# Designing a nanobody against an HPr domain-containing protein

Target, an HPr domain-containing protein from Peribacillus (possibly one domain of it): MNQTISSKLTFDKKLSMQQIMDLFEISKNYEGSIYFVCKNRVVEPERLSKLVSFMLTLEDCSDLKIMIEGPEVQAIMQKINECCAGSYVSEDKMDFVVHSNHKIKL

Starting nanobody (numbered sequentially, without an antibody scheme): QVQLQESGGGLVQAGGSLRLSCAASRSISSFVTMNWYRQPPGMQRELVATITIDGSTYYADSVKGRFTISRDRARNTVYLQMNSLKPEDTGVYYCNALEYRPEYYEDYDYWGQGTQVTVSS

Folding the sequences together gives this model.
Amino acid sequence: MNQTISSKLTFDKKLSMQQIMDLFEISKNYEGSIYFVCKNRVVEPERLSKLVSFMLTLEDCSDLKIMIEGPEVQAIMQKINECCAGSYVSEDKMDFVVHSNHKIKL
Amino acid sequence: QVQLQESGGGLVQAGGSLRLSCAASRSISSFVTMNWYRQPPGMQRELVATITIDGSTYYADSVKGRFTISRDRARNTVYLQMNSLKPEDTGVYYCNALEYRPEYYEDYDYWGQGTQVTVSS
């Protein structure tokens, strides 16, 4: 079952290089899609270099939105939260959204 | 504008070693990452190794313990030392660099033309 969730993490510390590499490993091993959003920038961390660049340029952006679409979205969000532990001070979760082709046939 | 030029490819026997070089046309100090990719015959291009601006490294599982990425900032060059080569390491090896340009809020992605590595059994 494909699902979509989002969460907003408010950071008070930069992620370490190890945390960034761990985020990449989570994204590489996930069969769904993960998007990192700040202001007008969106990155899907398909490549380590893109994720590193995005994270190095976030110094003026404390609020990072994370959007996940695919299977087991709560488990993936928890892995991301654990990876970023100690670097963010708050999390605002959005309601769970079920992927739906729920159109009434006539 | 950055040009990347790979060199050091060639034919080598299994178990042998090669050292690839990637010379950049200007300072590499602004590159967030410098990377080596390879494209085996009939396969998609895959990441082999990364070195980040702070010197951290990442390796694909297939090459861990055998390949080493390094750089020489004075020569604006990135290296890939390849030891214990196997026939499955055969492919075209590409140098890649990513530069963040803050005035444009975007990354610039640079690729070399590639160098052939062939490992014979």

All structures and binding effects described here were computed, and none was measured.

## Design 1: Tyr58Trp + Leu98Val

With Tyr58Trp + Leu98Val, binding was predicted to improve. In CDR2, Tyr58 had packed against target Leu48. The larger tryptophan also reached Phe24, Glu25 and Lys28 and hydrogen-bonded to Glu25. In CDR3, Val98 kept leucine's contact with target Ser49, while binder Asp107 gained a salt bridge to target Lys50. Tryptophan's wider reach was the likelier cause, although the mutations came together. This design became the parent sequence, the best so far and the basis for further mutations.

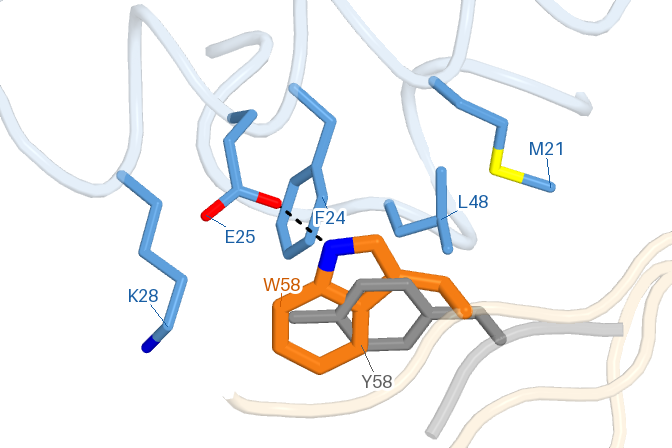
Tyr58Trp beside target Phe24, Glu25, Lys28 and Leu48, with the old side chain gray, the new one orange and target residues blue. These views use one predicted model apiece and draw its polar contacts as dashes; the text follows the consensus of the predictions, so the two can differ.

## Design 2: Thr33Leu + Thr52Phe

Thr33Leu + Thr52Phe sharply lowered predicted affinity. Thr33 in CDR1 had rested against target Ser49, and Thr52 in CDR2 had grazed Met17, Met21 and Val52. The variant could not be placed reliably on the target, perhaps because one or both larger side chains lacked room.

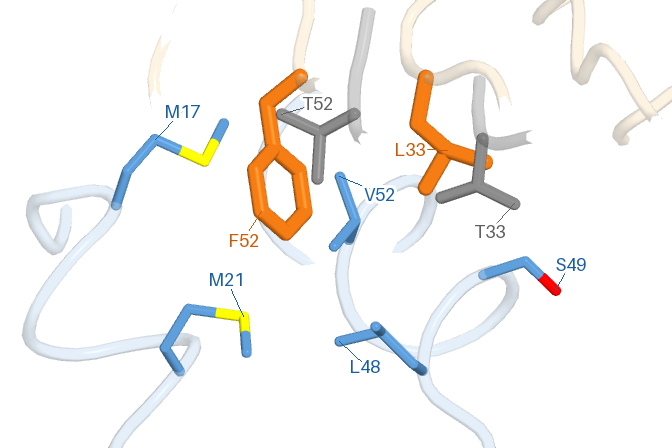
Thr33Leu and Thr52Phe near target Met17, Met21, Ser49 and Val52.

## Design 3: Trp58Val

The Trp58Val variant was predicted to associate less readily than the parent sequence. Valine touched target Met17 and Met21 but gave up all of tryptophan's contacts, including the Glu25 hydrogen bond. New salt bridges from binder Asp107 and Asp109 did not compensate. This single mutation suggested that position 58 needed a broad ring, and tryptophan was kept.

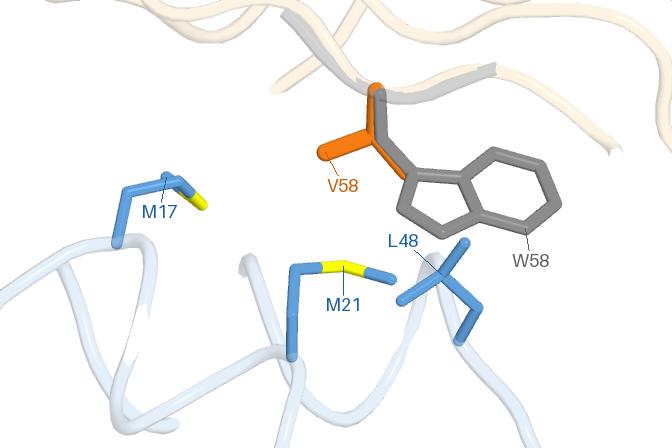
Trp58Val near target Met17, Met21 and Leu48, with the old binder laid onto the new pose.

## Design 4: Val32Thr + Val98Leu

With Val32Thr + Val98Leu, modelled binding weakened. In CDR1, Val32 had packed against target Val52 and Ser53. Threonine hydrogen-bonded to Ser53 but left Val52. Leu98 added target Lys50 to its Ser49 contact, while binder Asp107 lost its salt bridge to that lysine. Either loss might have outweighed the gains.

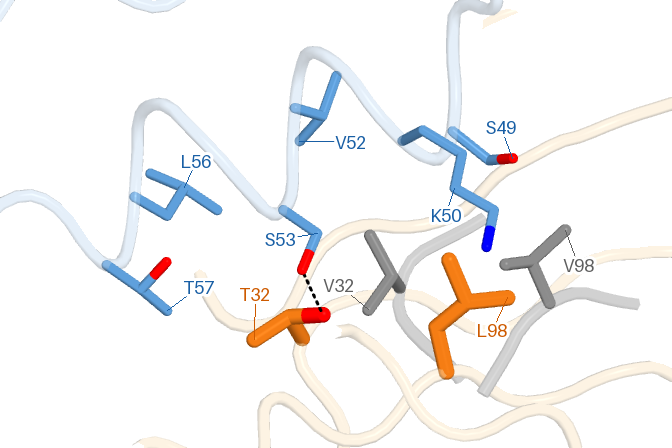
Val32Thr and Val98Leu near target Ser49, Lys50, Val52 and Ser53.

## Design 5: Val32Phe

Val32Phe raised predicted affinity. Phenylalanine also left target Val52, but it kept Ser53 and extended along the helix to Leu56 and Thr57, which offered nonpolar surface for a ring to cover. Binder Thr33 and Asn35 gained hydrogen bonds to target Ser49, suggesting a better seating of CDR1. Phe32 entered the parent sequence.

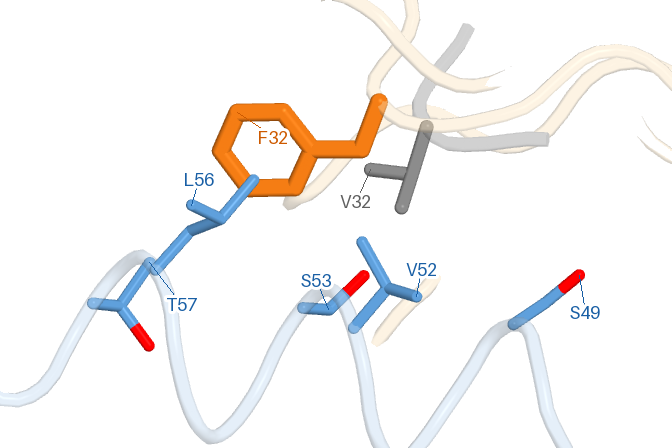
Val32Phe beside target Val52, Ser53, Leu56 and Thr57.

## Design 6: Thr57Lys + Tyr100Leu

The Thr57Lys + Tyr100Leu variant was predicted to associate far less readily than the parent sequence. Binder Thr57, in CDR2, had only brushed target Met21, while Tyr100, in CDR3, had packed against the target's own Thr57. No dependable binding arrangement emerged, so the added charge and the missing ring both remained possible causes.

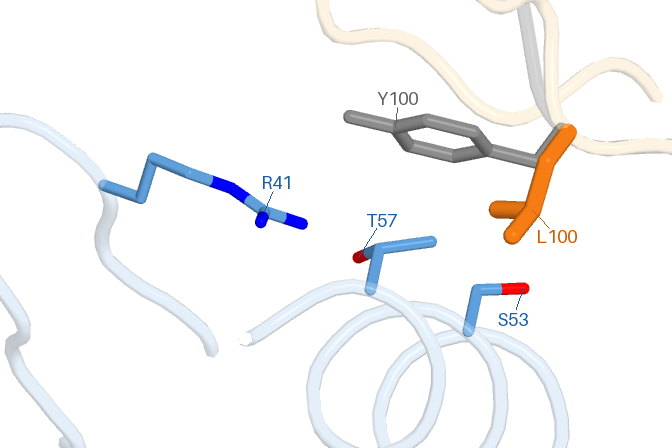
Tyr100Leu near target Arg41, Ser53 and Thr57, with the variant laid onto the earlier design's pose.

## Design 7: Val98Tyr + Tyr105Gly + Glu106Lys

With Val98Tyr + Tyr105Gly + Glu106Lys, computed binding improved. Valine had touched only target Ser49, whereas Tyr98 also covered Arg47, Lys50 and Ser53. Aromatic rings pack well against the long side chains of arginine and lysine. Framework Tyr37 gained a hydrogen bond to target Arg47. Gly105 gave up a faint contact with target Arg41, and position 106 had no lasting contact before or after. Tyr98 was thus the most plausible contributor, but all three mutations were carried forward.

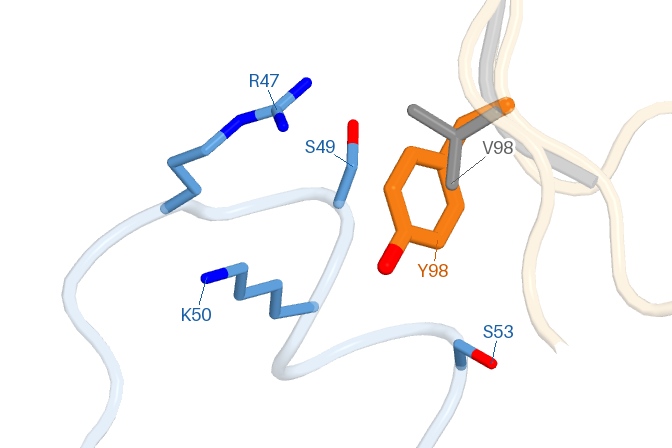
Val98Tyr beside target Arg47, Ser49, Lys50 and Ser53.

## Design 8: Phe32Val + Ser56Gly + Tyr98Phe

Phe32Val + Ser56Gly + Tyr98Phe greatly lowered predicted affinity. Val32 returned to target Val52 and Ser53, abandoning Leu56 and Thr57. In CDR2, Ser56 had packed against target Met17, while glycine merely skimmed Met21. Phe98 kept tyrosine's partners, although binder Tyr37 lost its bond to target Arg47. Reduced packing at positions 32 and 56 seemed the likeliest explanation.

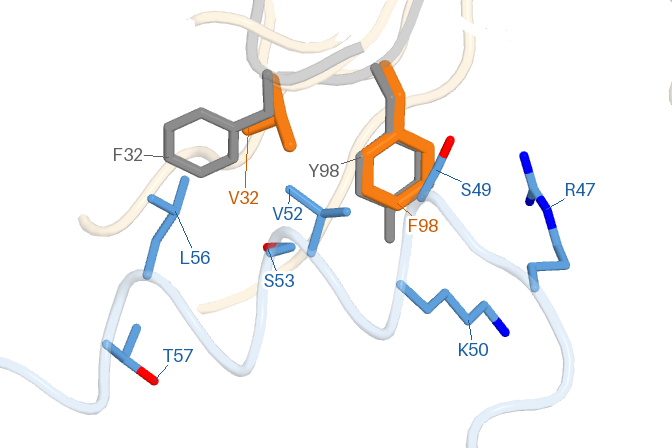
Phe32Val and Tyr98Phe near target Arg47, Lys50, Ser53, Leu56 and Thr57.

## Design 9: Phe32Thr + Tyr98Asp

The Phe32Thr + Tyr98Asp variant was predicted to associate much less readily than the parent sequence. Thr32 retained phenylalanine's partners and hydrogen-bonded to target Ser53. Asp98 left target Arg47 but formed a salt bridge with Lys50 and a hydrogen bond with Ser49, while binder Thr33 and Asn35 lost their bonds to that serine. Polar groups must shed water to pair up, so the new bonds probably repaid little of the loss of two rings.

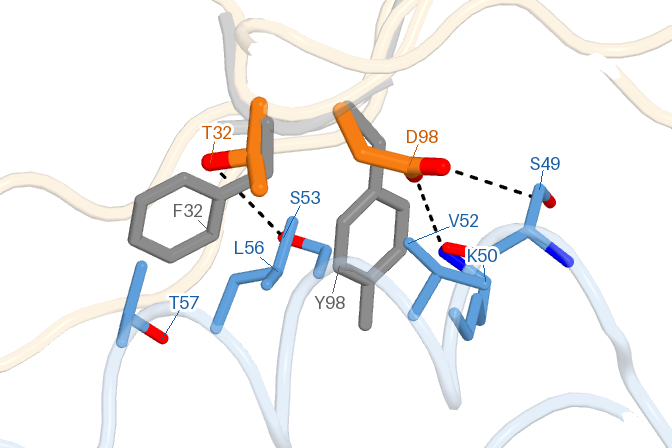
Phe32Thr and Tyr98Asp near target Ser49, Lys50, Ser53 and Leu56, with the old binder laid onto the new pose.

## Design 10: Thr33Gln + Thr52Val

With Thr33Gln + Thr52Val, predicted binding weakened severely. Thr33 had hydrogen-bonded to target Ser49 and packed against Val52, and Thr52 had lain against Met17. The variant's position on the target was uncertain. Glutamine may have been too long, or valine, though threonine's size, may have lacked a useful hydroxyl.

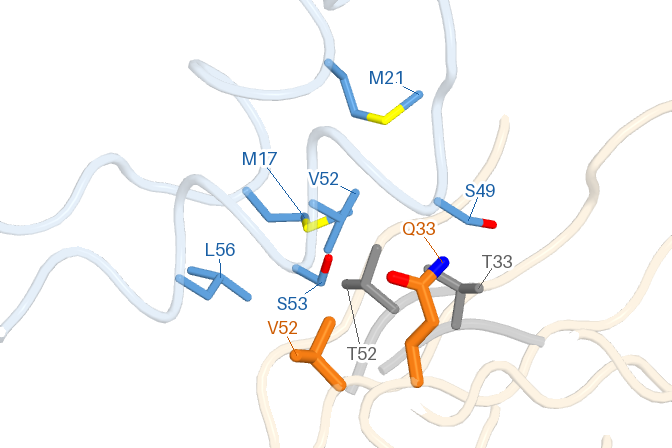
Thr33Gln and Thr52Val near target Met17, Ser49 and Val52.

## Design 11: Thr50Arg

Thr50Arg alone sharply lowered modelled affinity and left no trustworthy complex. Thr50, in CDR2, had packed against target Leu48. A long, positively charged side chain was probably hard to accommodate against that leucine, with the like charge of target Arg47 nearby.

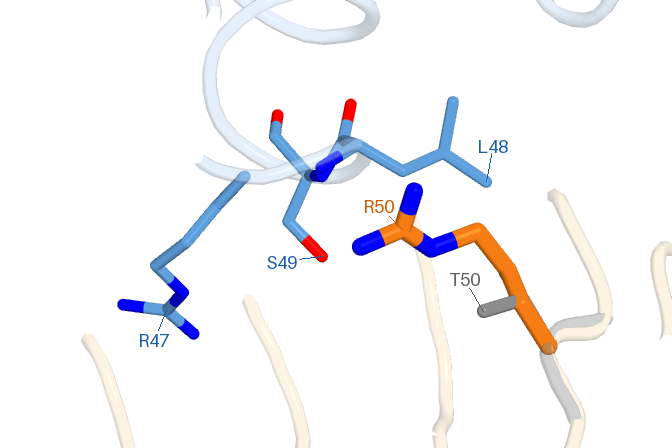
Thr50Arg near target Arg47, Leu48 and Ser49, with the variant laid onto the earlier design's pose.

## Design 12: Asp54Asn + Tyr100Leu

The Asp54Asn + Tyr100Leu variant was expected to associate far less readily than the parent sequence. Both new residues kept their predecessors' partners, target Met17 for position 54 in CDR2 and target Thr57 for position 100. Elsewhere, binder Phe32, Tyr98 and Asp107 lost contact with target Leu56, Arg47 and Ser53, respectively. Tyr100 may have braced its neighbors, but the local contacts did not explain the decline.

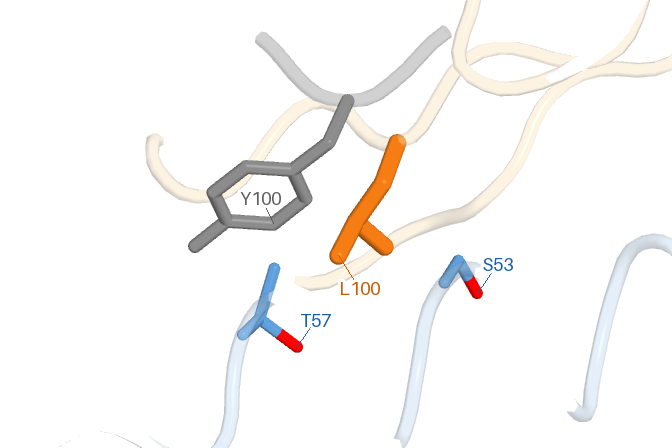
Tyr100Leu beside target Ser53 and Thr57.

## Design 13: Thr52Trp + Tyr100Leu

With Thr52Trp + Tyr100Leu, computed binding became much weaker. The original residues had packed against target Met17 and Thr57, respectively, and their replacements gave no reliable pose. Tryptophan may have crowded Met17, but Tyr100Leu had already appeared in poorly performing designs and could have been responsible.

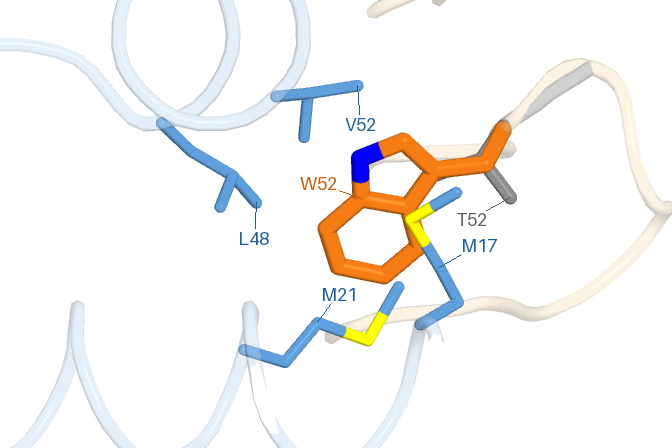
Thr52Trp near target Met17, Met21, Leu48 and Val52, with the variant laid onto the earlier design's pose.

## Design 14: Asp54Trp + Ser56Leu + Asp107Glu

Asp54Trp + Ser56Leu + Asp107Glu lowered predicted affinity steeply. Asp54 and Ser56 had both touched target Met17, and Asp107 had hydrogen-bonded to target Ser53. The variant could not be positioned with confidence. Although methionine generally suits hydrophobic partners, the added bulk may not have fitted, and the longer glutamate may have overshot the serine.

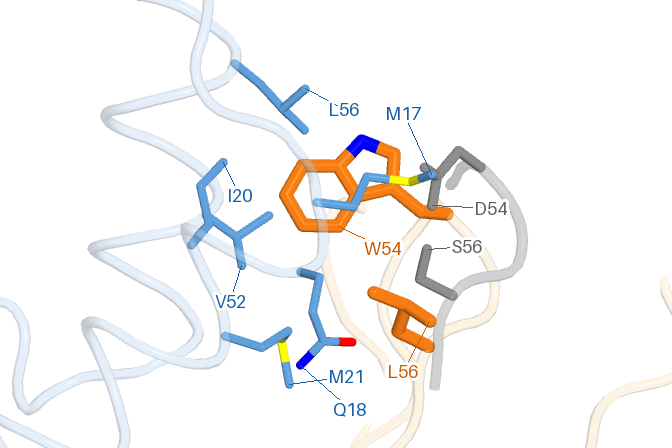
Asp54Trp and Ser56Leu near target Met17, Gln18, Ile20 and Met21.

## Design 15: Asn96Asp + Tyr98Phe

The Asn96Asp + Tyr98Phe variant was predicted to associate more readily than the parent sequence. In CDR3, Asn96 had hydrogen-bonded to target Arg47, and aspartate formed a salt bridge there with almost no change in size. Phe98 lost target Ser53 but still covered Arg47, Ser49 and Lys50, so tyrosine's hydroxyl appeared dispensable. The new charge pair was the probable benefit, though it was not isolated. Both mutations joined the parent sequence.

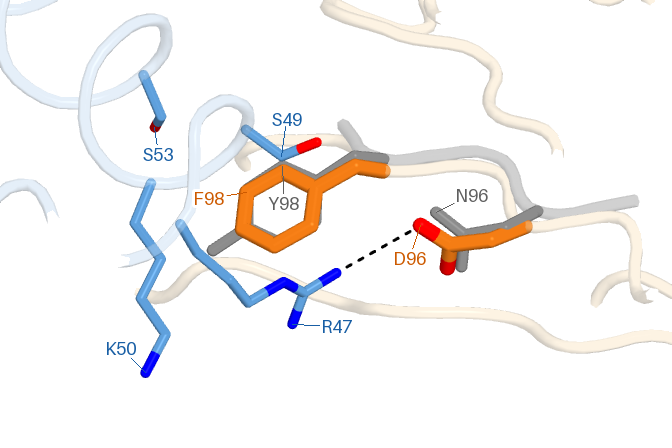
Asn96Asp and Tyr98Phe beside target Arg47, Ser49, Lys50 and Ser53.

## Design 16: Ser56Trp + Trp58Lys + Asp107Asn

With Ser56Trp + Trp58Lys + Asp107Asn, modelled binding fell drastically, and no convincing complex was found. Ser56 had touched target Met17, and Asp107 had bonded to target Ser53. Trp58 had spanned target Met21, Phe24, Glu25, Lys28 and Leu48. Lysine could in principle pair with Glu25 but was unlikely to replace that packing, and the other mutations may have added to the loss.

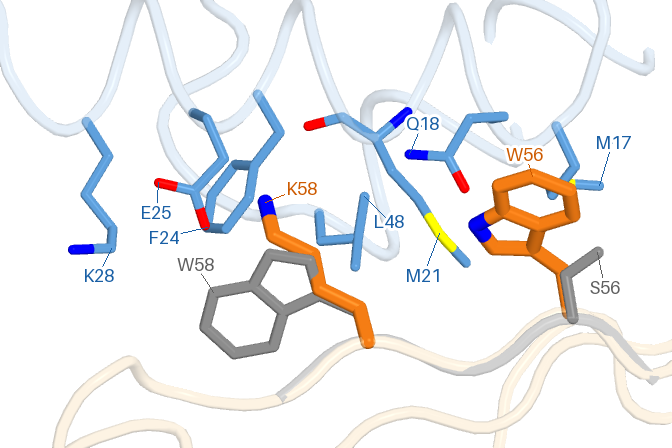
Ser56Trp and Trp58Lys near target Met17, Phe24, Glu25 and Leu48, with the variant laid onto the earlier design's pose.

## Design 17: Tyr59His + Asp109Glu

Tyr59His + Asp109Glu left predicted affinity about unchanged. In CDR2, His59 lost tyrosine's marginal contact with target Glu25. In CDR3, Glu109 preserved aspartate's salt bridge to target Arg47, although binder Asp96 and Phe98 lost their contacts with that arginine. Either acid seemed workable at position 109, and the parent sequence was retained.

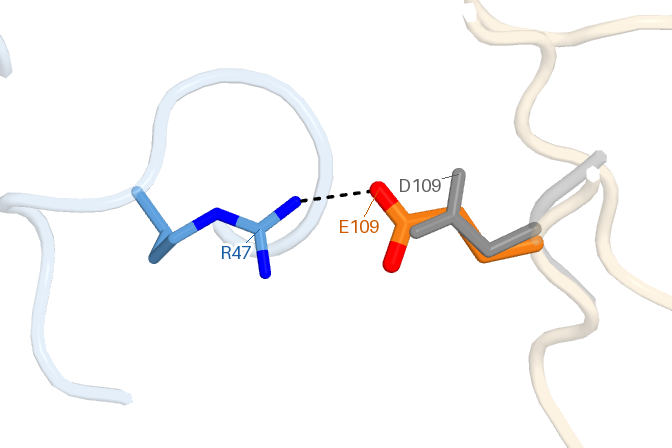
Asp109Glu beside target Arg47.

## Design 18: Phe98Ser

The Phe98Ser variant was predicted to associate less readily than the parent sequence. The ring had covered target Arg47, Ser49 and Lys50, whereas serine scarcely reached Ser49. Binder Tyr37, Asp96 and Asp109 all lost their bonds to Arg47, suggesting that the ring also held the arginine in place for its polar partners.

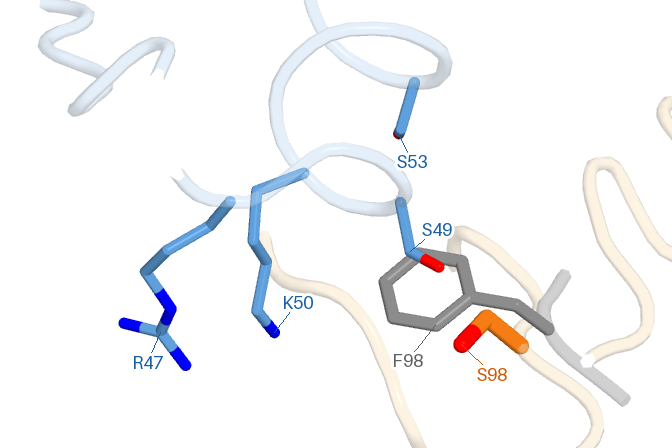
Phe98Ser near target Arg47, Ser49, Lys50 and Ser53.

## Design 19: Ser56Thr + Phe98Val + Tyr100Leu

With Ser56Thr + Phe98Val + Tyr100Leu, computed binding weakened greatly, and the pose became uncertain. Ser56 had contacted target Met17, Phe98 the patch around Arg47, and Tyr100 target Thr57. Removing both rings from this stretch of CDR3 plausibly cost too much packing, although the extra methyl group at position 56 could not be ruled out.

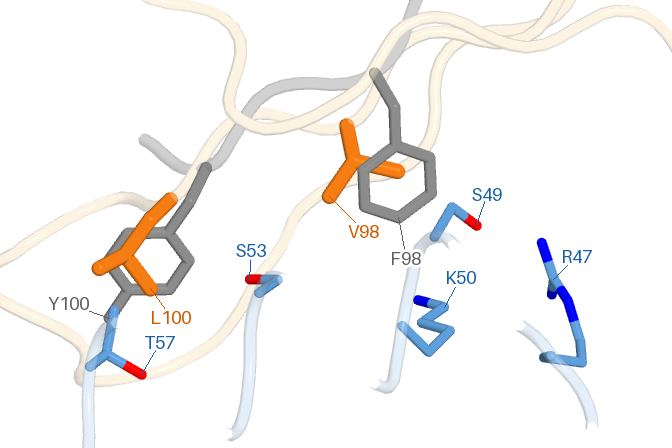
Phe98Val and Tyr100Leu near target Arg47, Ser49, Lys50 and Thr57.

## The resulting nanobody

Design 15 was the best overall and was predicted to bind far better than the starting nanobody, with a confidently modelled interface. It carried Val32Phe + Tyr58Trp + Asn96Asp + Leu98Phe + Tyr105Gly + Glu106Lys.

Final sequence: QVQLQESGGGLVQAGGSLRLSCAASRSISSFFTMNWYRQPPGMQRELVATITIDGSTWYADSVKGRFTISRDRARNTVYLQMNSLKPEDTGVYYCDAFEYRPEYGKDYDYWGQGTQVTVSS

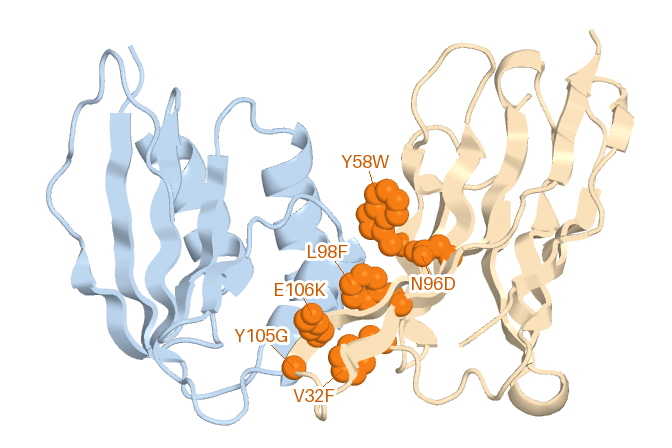
The final complex, with the target pale blue, the binder pale orange and side chains that differ from the start as orange spheres.

## What the predictions favored

The predictions favored aromatic side chains at three binder positions, each supported by a single mutation. Trp58 covered target Met21, Phe24, Glu25, Lys28 and Leu48, Phe32 covered Ser53, Leu56 and Thr57, and Phe98 covered Arg47, Ser49 and Lys50. Tyrosine also served at position 98. Tyr100 appeared worth keeping, although it was never mutated alone.

Polar contacts worked best alongside this packing. Target Arg47 was matched by binder Asp96, an acid at position 109 and the hydroxyl of Tyr37. Target Ser49 bonded to binder Thr33 and Asn35, and target Ser53 to Asp107.

Facing target Met17, Leu48 and Val52, the predictions favored the existing compact binder residues Thr33, Thr50, Thr52, Asp54 and Ser56, though only Thr50 was tested alone. The changes to avoid were adding bulk at these positions, placing arginine against target Leu48, and trading a well-packed ring for a small or polar side chain, even one that made a new hydrogen bond or salt bridge.